# Tuning a nanobody against a Comamonadaceae regulator

Let's begin with a tyrosine. It sits on a helix of our target, a putative transcriptional regulator from Comamonadaceae, between a methionine and a leucine, with acidic residues a turn or two away.

Here is the target: MNPTAAEKLGIQPFDAADYLQSDEDCAMYLQACIEEAPDDAALFARALGDIARARGMMQLARDTGITREGLYKALGEQGNPSLSTVLKVLHALGLRLQVDPRPDHA

And here is the starting nanobody: EVQLLESGGGEVQPGGSLRLSCAASGFTFSRFFMSWYRQAPGKQREWVSVILFDRYTKYAESVKGRFTISRDNAKNTLYLQMSSLRAEDTAVYYCVRGAAPFPESEDESPPYWGQGTLVTVKP

This is the structural model for those sequences.
């Protein structure tokens, strides 16, 4: 029993993009995803895709110089974007990478 | 089987506080967006708050500063701490499992709704 009265009243299936409206929301989401699945590039790419959809895929394509098709493929369910693509997308979204040492690495 | 069981509703005076709980089972609780919705008599359901993991939270404007969403992943329990309650907060409150950002199967995408718990703020 998955659909509910709320869905019939126009409340859409849950989409993470609906909750990713500020730069802080997006940064926190990406950070949380990295911490949950640190070695899974495809899940990171999908999380970045969720942010791109929330913020505007067409504008992102313009800002990065990557086609919309290329962005959908790179940031999709089975995407494996190059580091160059990741950095361009992050920059266009107003985000940057930051590296911290792991607390348990001595 | 996904199960969501709300508790903690009841009657309260204006300005009072309640804490709602939602016991979750049948899925890996920590991986999902969890949210609260409410439905006042004669009104449509409205979103109240959402949490992902234990750090990403967001609130409807009508409850900001008065309600706090939290979760205890070790106990598979979602909470809503309500304070400064007003008559307009009277509603049935629903626990909702959203999607997992990292679904491991197709049954991790549809939302699931609890049966709800009634909160009544007396006039």

That tyrosine is target Y29. Numbering runs sequentially along each chain, without an antibody scheme. Every structure and binding outcome here is a prediction from a modeled interface, never a measurement. Each step mutates the best design so far, the reference. Initially that is the starting nanobody, which the model cannot place reliably.

## Step 1: E104S and S109T

We remove a charge and add a methyl group in CDR3, with no established contacts to go on. The pair is predicted to be neutral. Placement remains uncertain, and the reference stays.

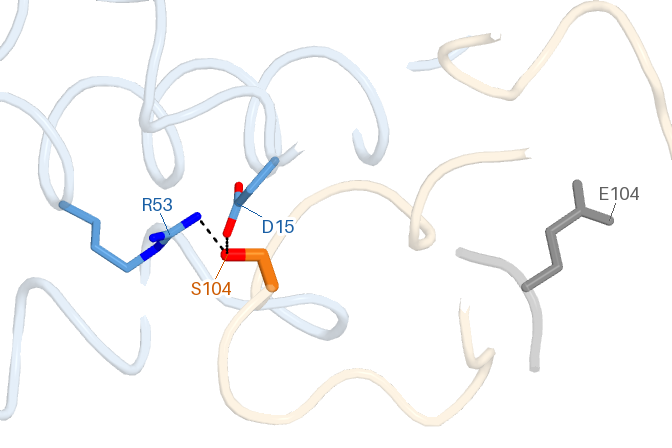
E104S near target D15 and R53, with the old binder overlaid on the new pose (old side chain gray, new orange, target blue). These views use one predicted model apiece and draw its polar contacts as dashes; the text follows the consensus of the predictions, so the two can differ.

## Step 2: Y56F, E104S and S109T

We repeat both mutations and remove a hydroxyl in CDR2, again without known contacts. This design is predicted to bind better and becomes the reference. F56 nestles against target Y19, L20, D25, M28 and Y29, while S104 makes a backbone hydrogen bond to target E77. Only Y56F separates this from step 1, suggesting that this largely hydrophobic patch prefers a nonpolar ring.

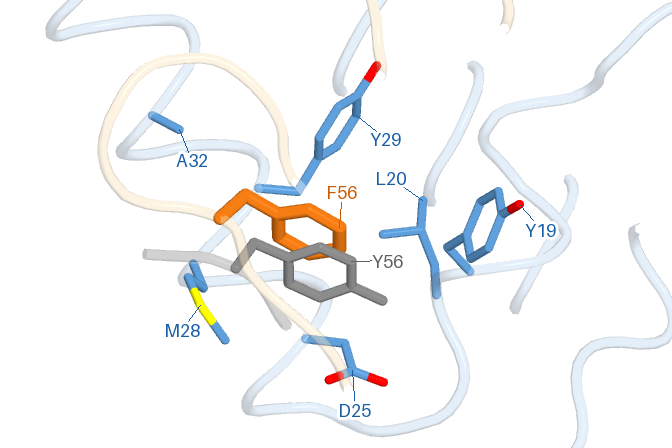
Y56F among target Y19, L20, D25, M28 and Y29.

## Step 3: A99G

In CDR3, A99 rests against target F14. Removing its methyl is computed to be favorable, and we keep the mutation. G99 only grazes that ring, but binder F102 gains target E36 and A37. Perhaps glycine lets the loop settle differently.

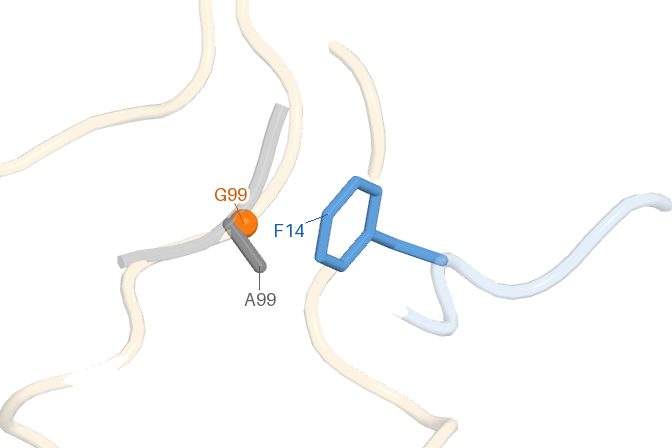
A99G beside target F14.

## Step 4: L52F and E108F

L52 in CDR2 touches target Y29, while E108 in CDR3 has no lasting partner. With phenylalanine at both, the design is inferior by the score. F52 reaches target A16, Y19 and Y29, and F108 meets target P13. But the binder shifts, and contacts lost by its F33, F56 and F102 may outweigh those gains.

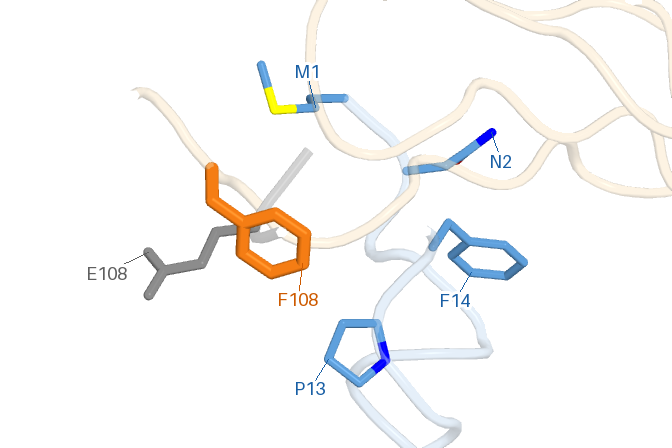
E108F near target P13 and F14.

## Step 5: R55P and G99S

R55 in CDR2 forms a salt bridge with target E35, and G99 brushes target F14. These mutations are predicted to be deleterious. S99 hydrogen-bonds to the backbone of target F14, but proline merely skims target M28, and the pose moves. The lost charge pair plausibly contributes.

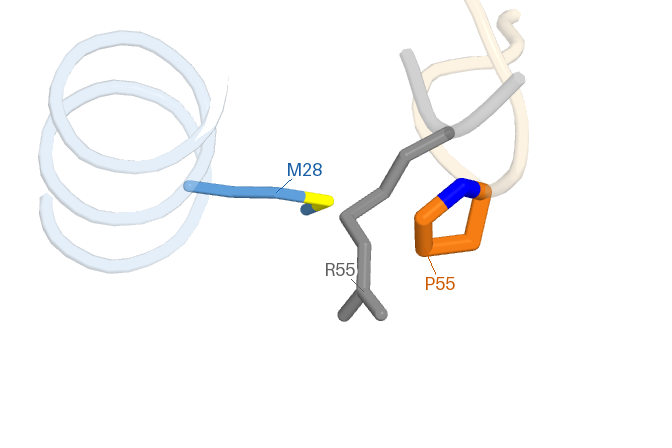
R55P near target M28, with the old binder overlaid on the new pose.

## Step 6: F56W and K58H

F56 occupies the hydrophobic patch; nearby, K58 lies against target Y19 and pairs with target D25. The variant is predicted to bind worse. W56 retains most of the patch, and H58 hydrogen-bonds to both of lysine's partners. Extra bulk or the missing salt bridge could be responsible.

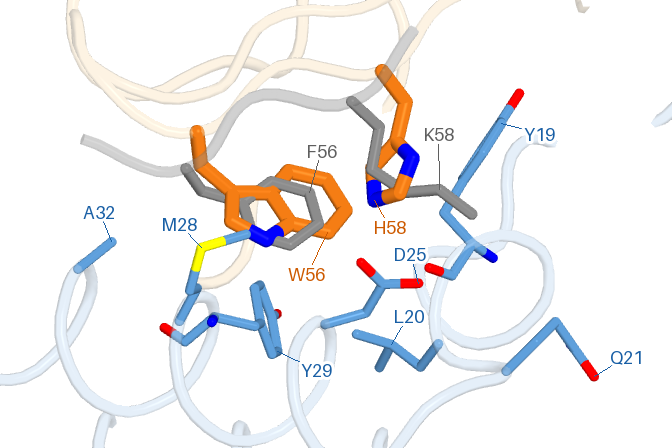
F56W and K58H with target Y19, D25, M28 and Y29.

## Step 7: F56Y and E108D

Now we return the hydroxyl to the ring in that patch and shorten the unpartnered E108. The design is far less likely to bind, by the model. Y56 hydrogen-bonds to the target's Y19 backbone but loses target L20, while D108 stays free. The new bond may not repay the cost of burying a polar group.

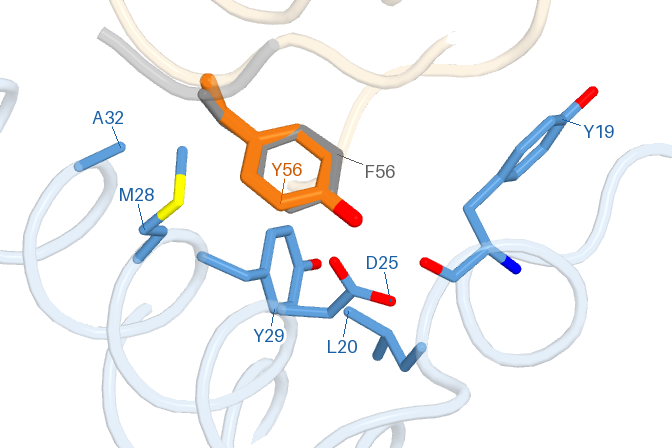
F56Y among target Y19, L20, D25, M28 and Y29.

## Step 8: S104Q and E108G

S104 lightly contacts target R46 and E77, and E108 holds nothing steadily. Lengthening one and stripping the other is computed to be strongly unfavorable. No dependable pose emerges, which such slight contacts do not explain.

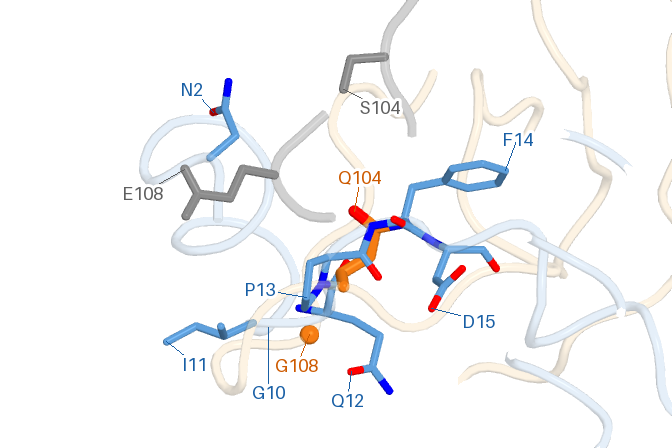
S104Q and E108G overlaid on the earlier pose, near target Q12, P13, F14 and D15.

## Step 9: G99S

This time G99, at the edge of target F14, changes alone. Serine is predicted to bind worse. It contacts that ring more fully, as alanine does, yet both trail glycine. Backbone freedom or small size probably matters more here than contact.

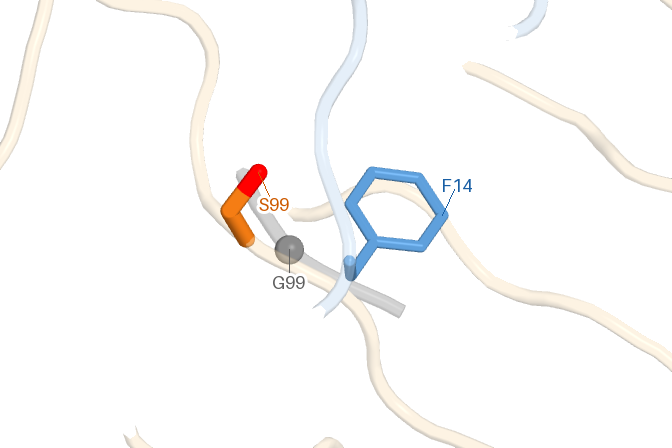
G99S beside target F14.

## Step 10: F56L, E108D and T109G

We replace the ring in the hydrophobic patch with leucine and trim two CDR3 residues that lack stable contacts. The result is far inferior by the score. The model cannot settle on a placement. Leucine may fill the patch poorly, though its effect is not isolated.

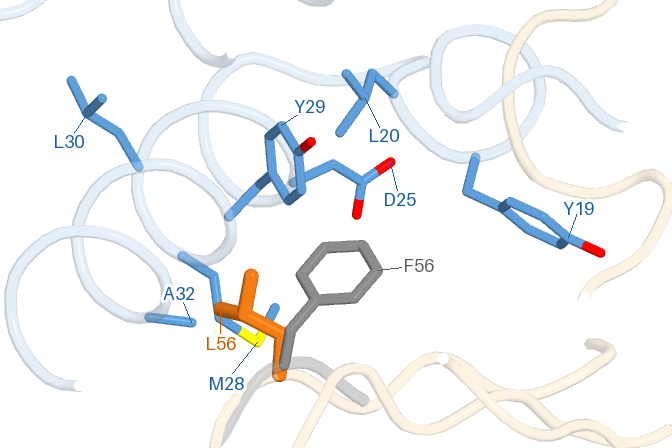
F56L overlaid on the earlier pose, among target Y19, L20, M28 and Y29.

## Step 11: E108D

Here we shorten only the unpartnered E108. The mutation is predicted to be neutral, so the step 3 design remains our reference. D108 finds no partner either. That points to F56Y as the likely cause of the drop in step 7.

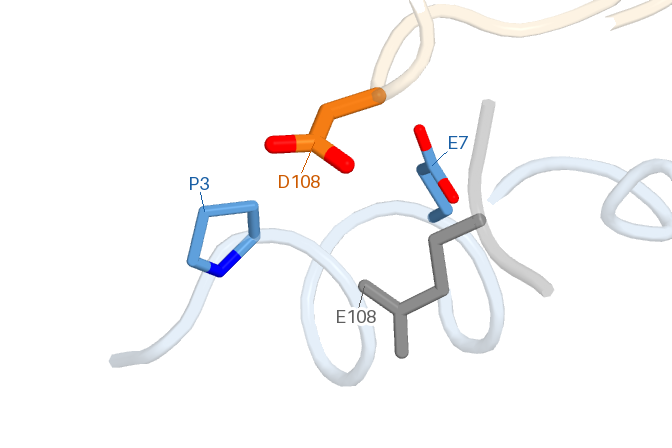
E108D near target P3 and E7, with the old binder overlaid on the new pose.

## Step 12: F33S, F102Y and E108L

F33 in CDR1 touches target F14, A16 and Y29. F102 lies against target E36, A37 and L43, with a backbone hydrogen bond to target R46; E108 is free. Together, the mutations are predicted to be deleterious. On the target, S33 keeps only F14, Y102 keeps only L43, and L108 grazes I11. Thinner packing is a reasonable explanation.

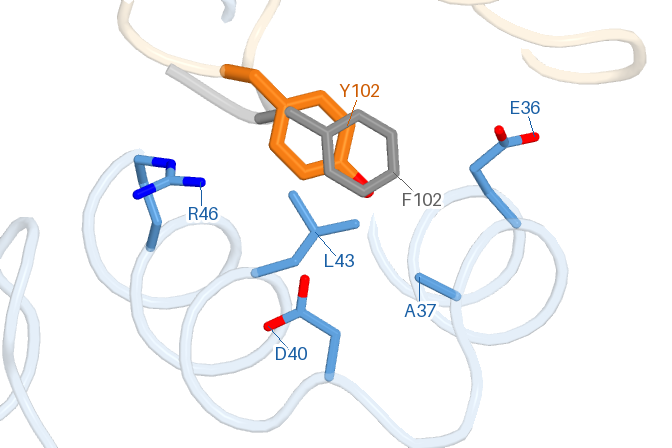
F102Y with target E36, A37, D40, L43 and R46.

## Step 13: R55G, F102Y and E108D

We remove the arginine paired with target E35, add a hydroxyl to the ring on target L43, and shorten the free E108. This variant is predicted to bind far worse. Its pose is unresolved; as in step 5, the lost salt bridge is a suspect.

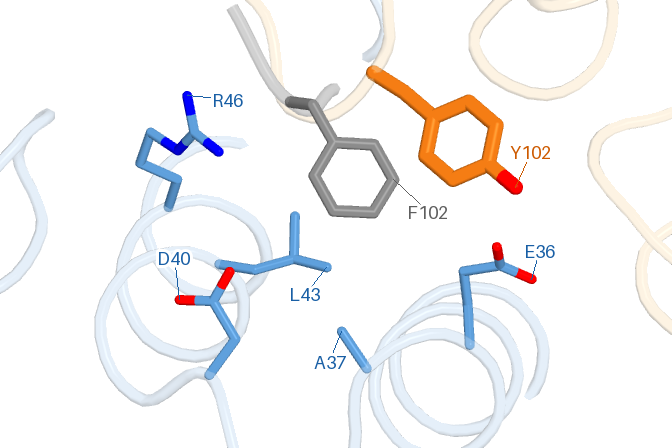
F102Y overlaid on the earlier pose, near target E36, D40, L43 and R46.

## Step 14: F53R, S104H and E108H

F53 in CDR2 covers target A32, C33 and E36, whereas binder S104 and E108 touch little or nothing. The combination is computed to be highly unfavorable. There is no reliable pose to inspect, but arginine may be a poor match for the target's alanine and cysteine.

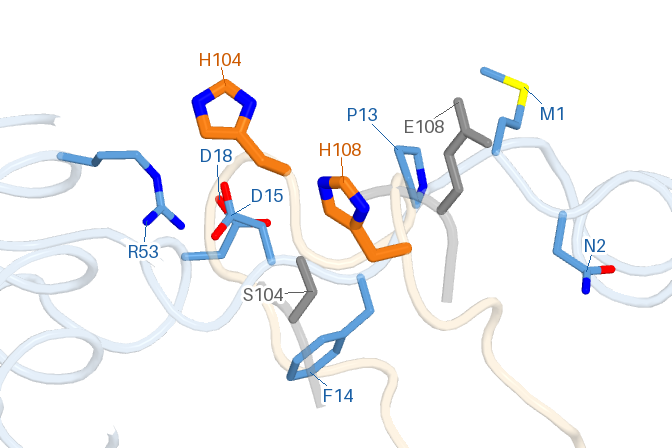
S104H and E108H overlaid on the earlier pose, near target P13, F14, D15 and R53.

## Step 15: R55W, K58Y and E106I

R55 and K58 pair with target E35 and D25, while E106 in CDR3 has no regular partner. With all three uncharged, the design is much less likely to bind, by the model. Placement becomes uncertain, possibly because both salt bridges disappear.

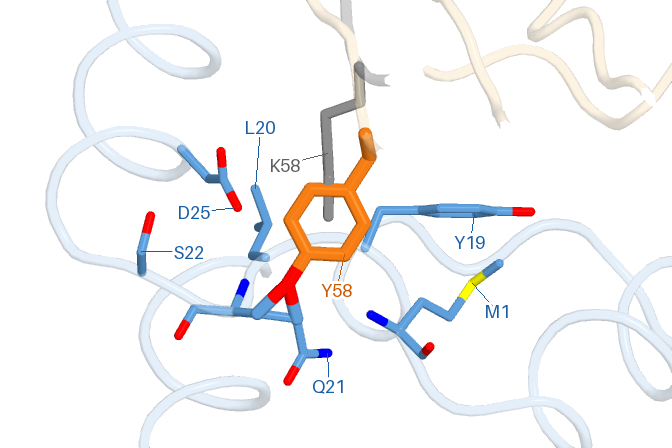
K58Y near target Y19, L20 and D25.

## Step 16: P101K and F102Y

Both CDR3 residues make backbone hydrogen bonds to target R46, and F102 also touches target E36, A37 and L43. The pair is predicted to be beneficial and enters the reference. In a shifted pose, K101 forms a salt bridge with target E36, and Y102 hydrogen-bonds to target D40. Since F102Y also appears in two poorer designs, the lysine may make the difference, but neither is tested alone.

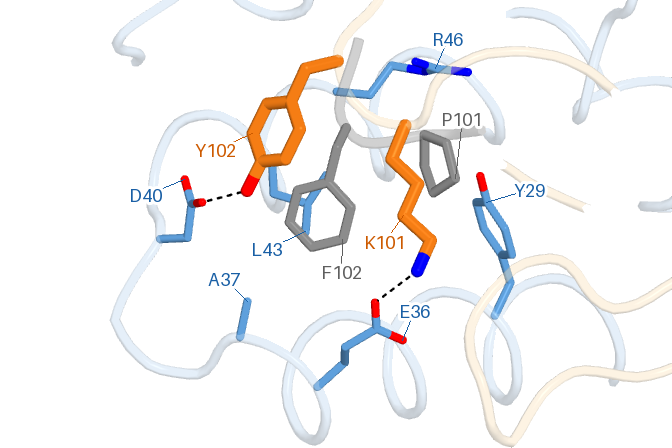
P101K and F102Y with target E36, D40, L43 and R46.

## Step 17: G98A and P110R

In CDR3, G98 just reaches target F14, and P110 rests on target I11. The variant is superior by the score, and we keep both mutations. A98 presses against target F14, while R110 has no lasting contact. Binder T109 gains a backbone hydrogen bond with target F14, and Y102 trades its hydrogen bond to target D40 for one to the target's Q78 backbone. The added methyl, a reshaped loop, or both may help.

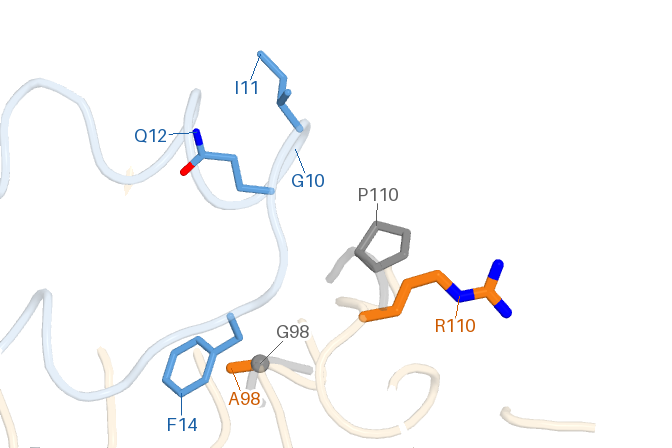
G98A and P110R near target I11, Q12 and F14.

## What this target wants

The step 17 design is the best overall, predicted to bind far better than the start, with a confidently modeled interface. It carries Y56F, G98A, A99G, P101K, F102Y, S109T and E104S.

Its sequence is: EVQLLESGGGEVQPGGSLRLSCAASGFTFSRFFMSWYRQAPGKQREWVSVILFDRFTKYAESVKGRFTISRDNAKNTLYLQMSSLRAEDTAVYYCVRAGAKYPSSEDETRPYWGQGTLVTVKP

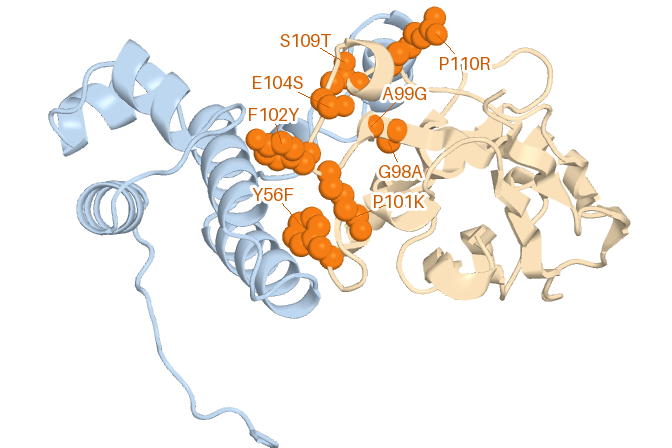
The final complex, with the target pale blue, the binder pale orange, and side chains that differ from the start as orange spheres.

The predictions favor an aromatic core, with binder F33, F53 and F56 gathered around target Y29, and framework W47 and V50 against target Y19. The evidence is clearest for phenylalanine at 56. Around that core, they favor positive charges: binder R55, K58 and K101 facing target E35, D25 and E36, respectively. In CDR3, they favor a small A98 against target F14, glycine at 99, and an aromatic ring at 102 on target L43.

They disfavor a hydroxyl on ring 56 and even a small side chain at 99. Judging from combined mutations, they also argue against enlarging binder L52, removing the core rings, or giving up the CDR2 salt bridges.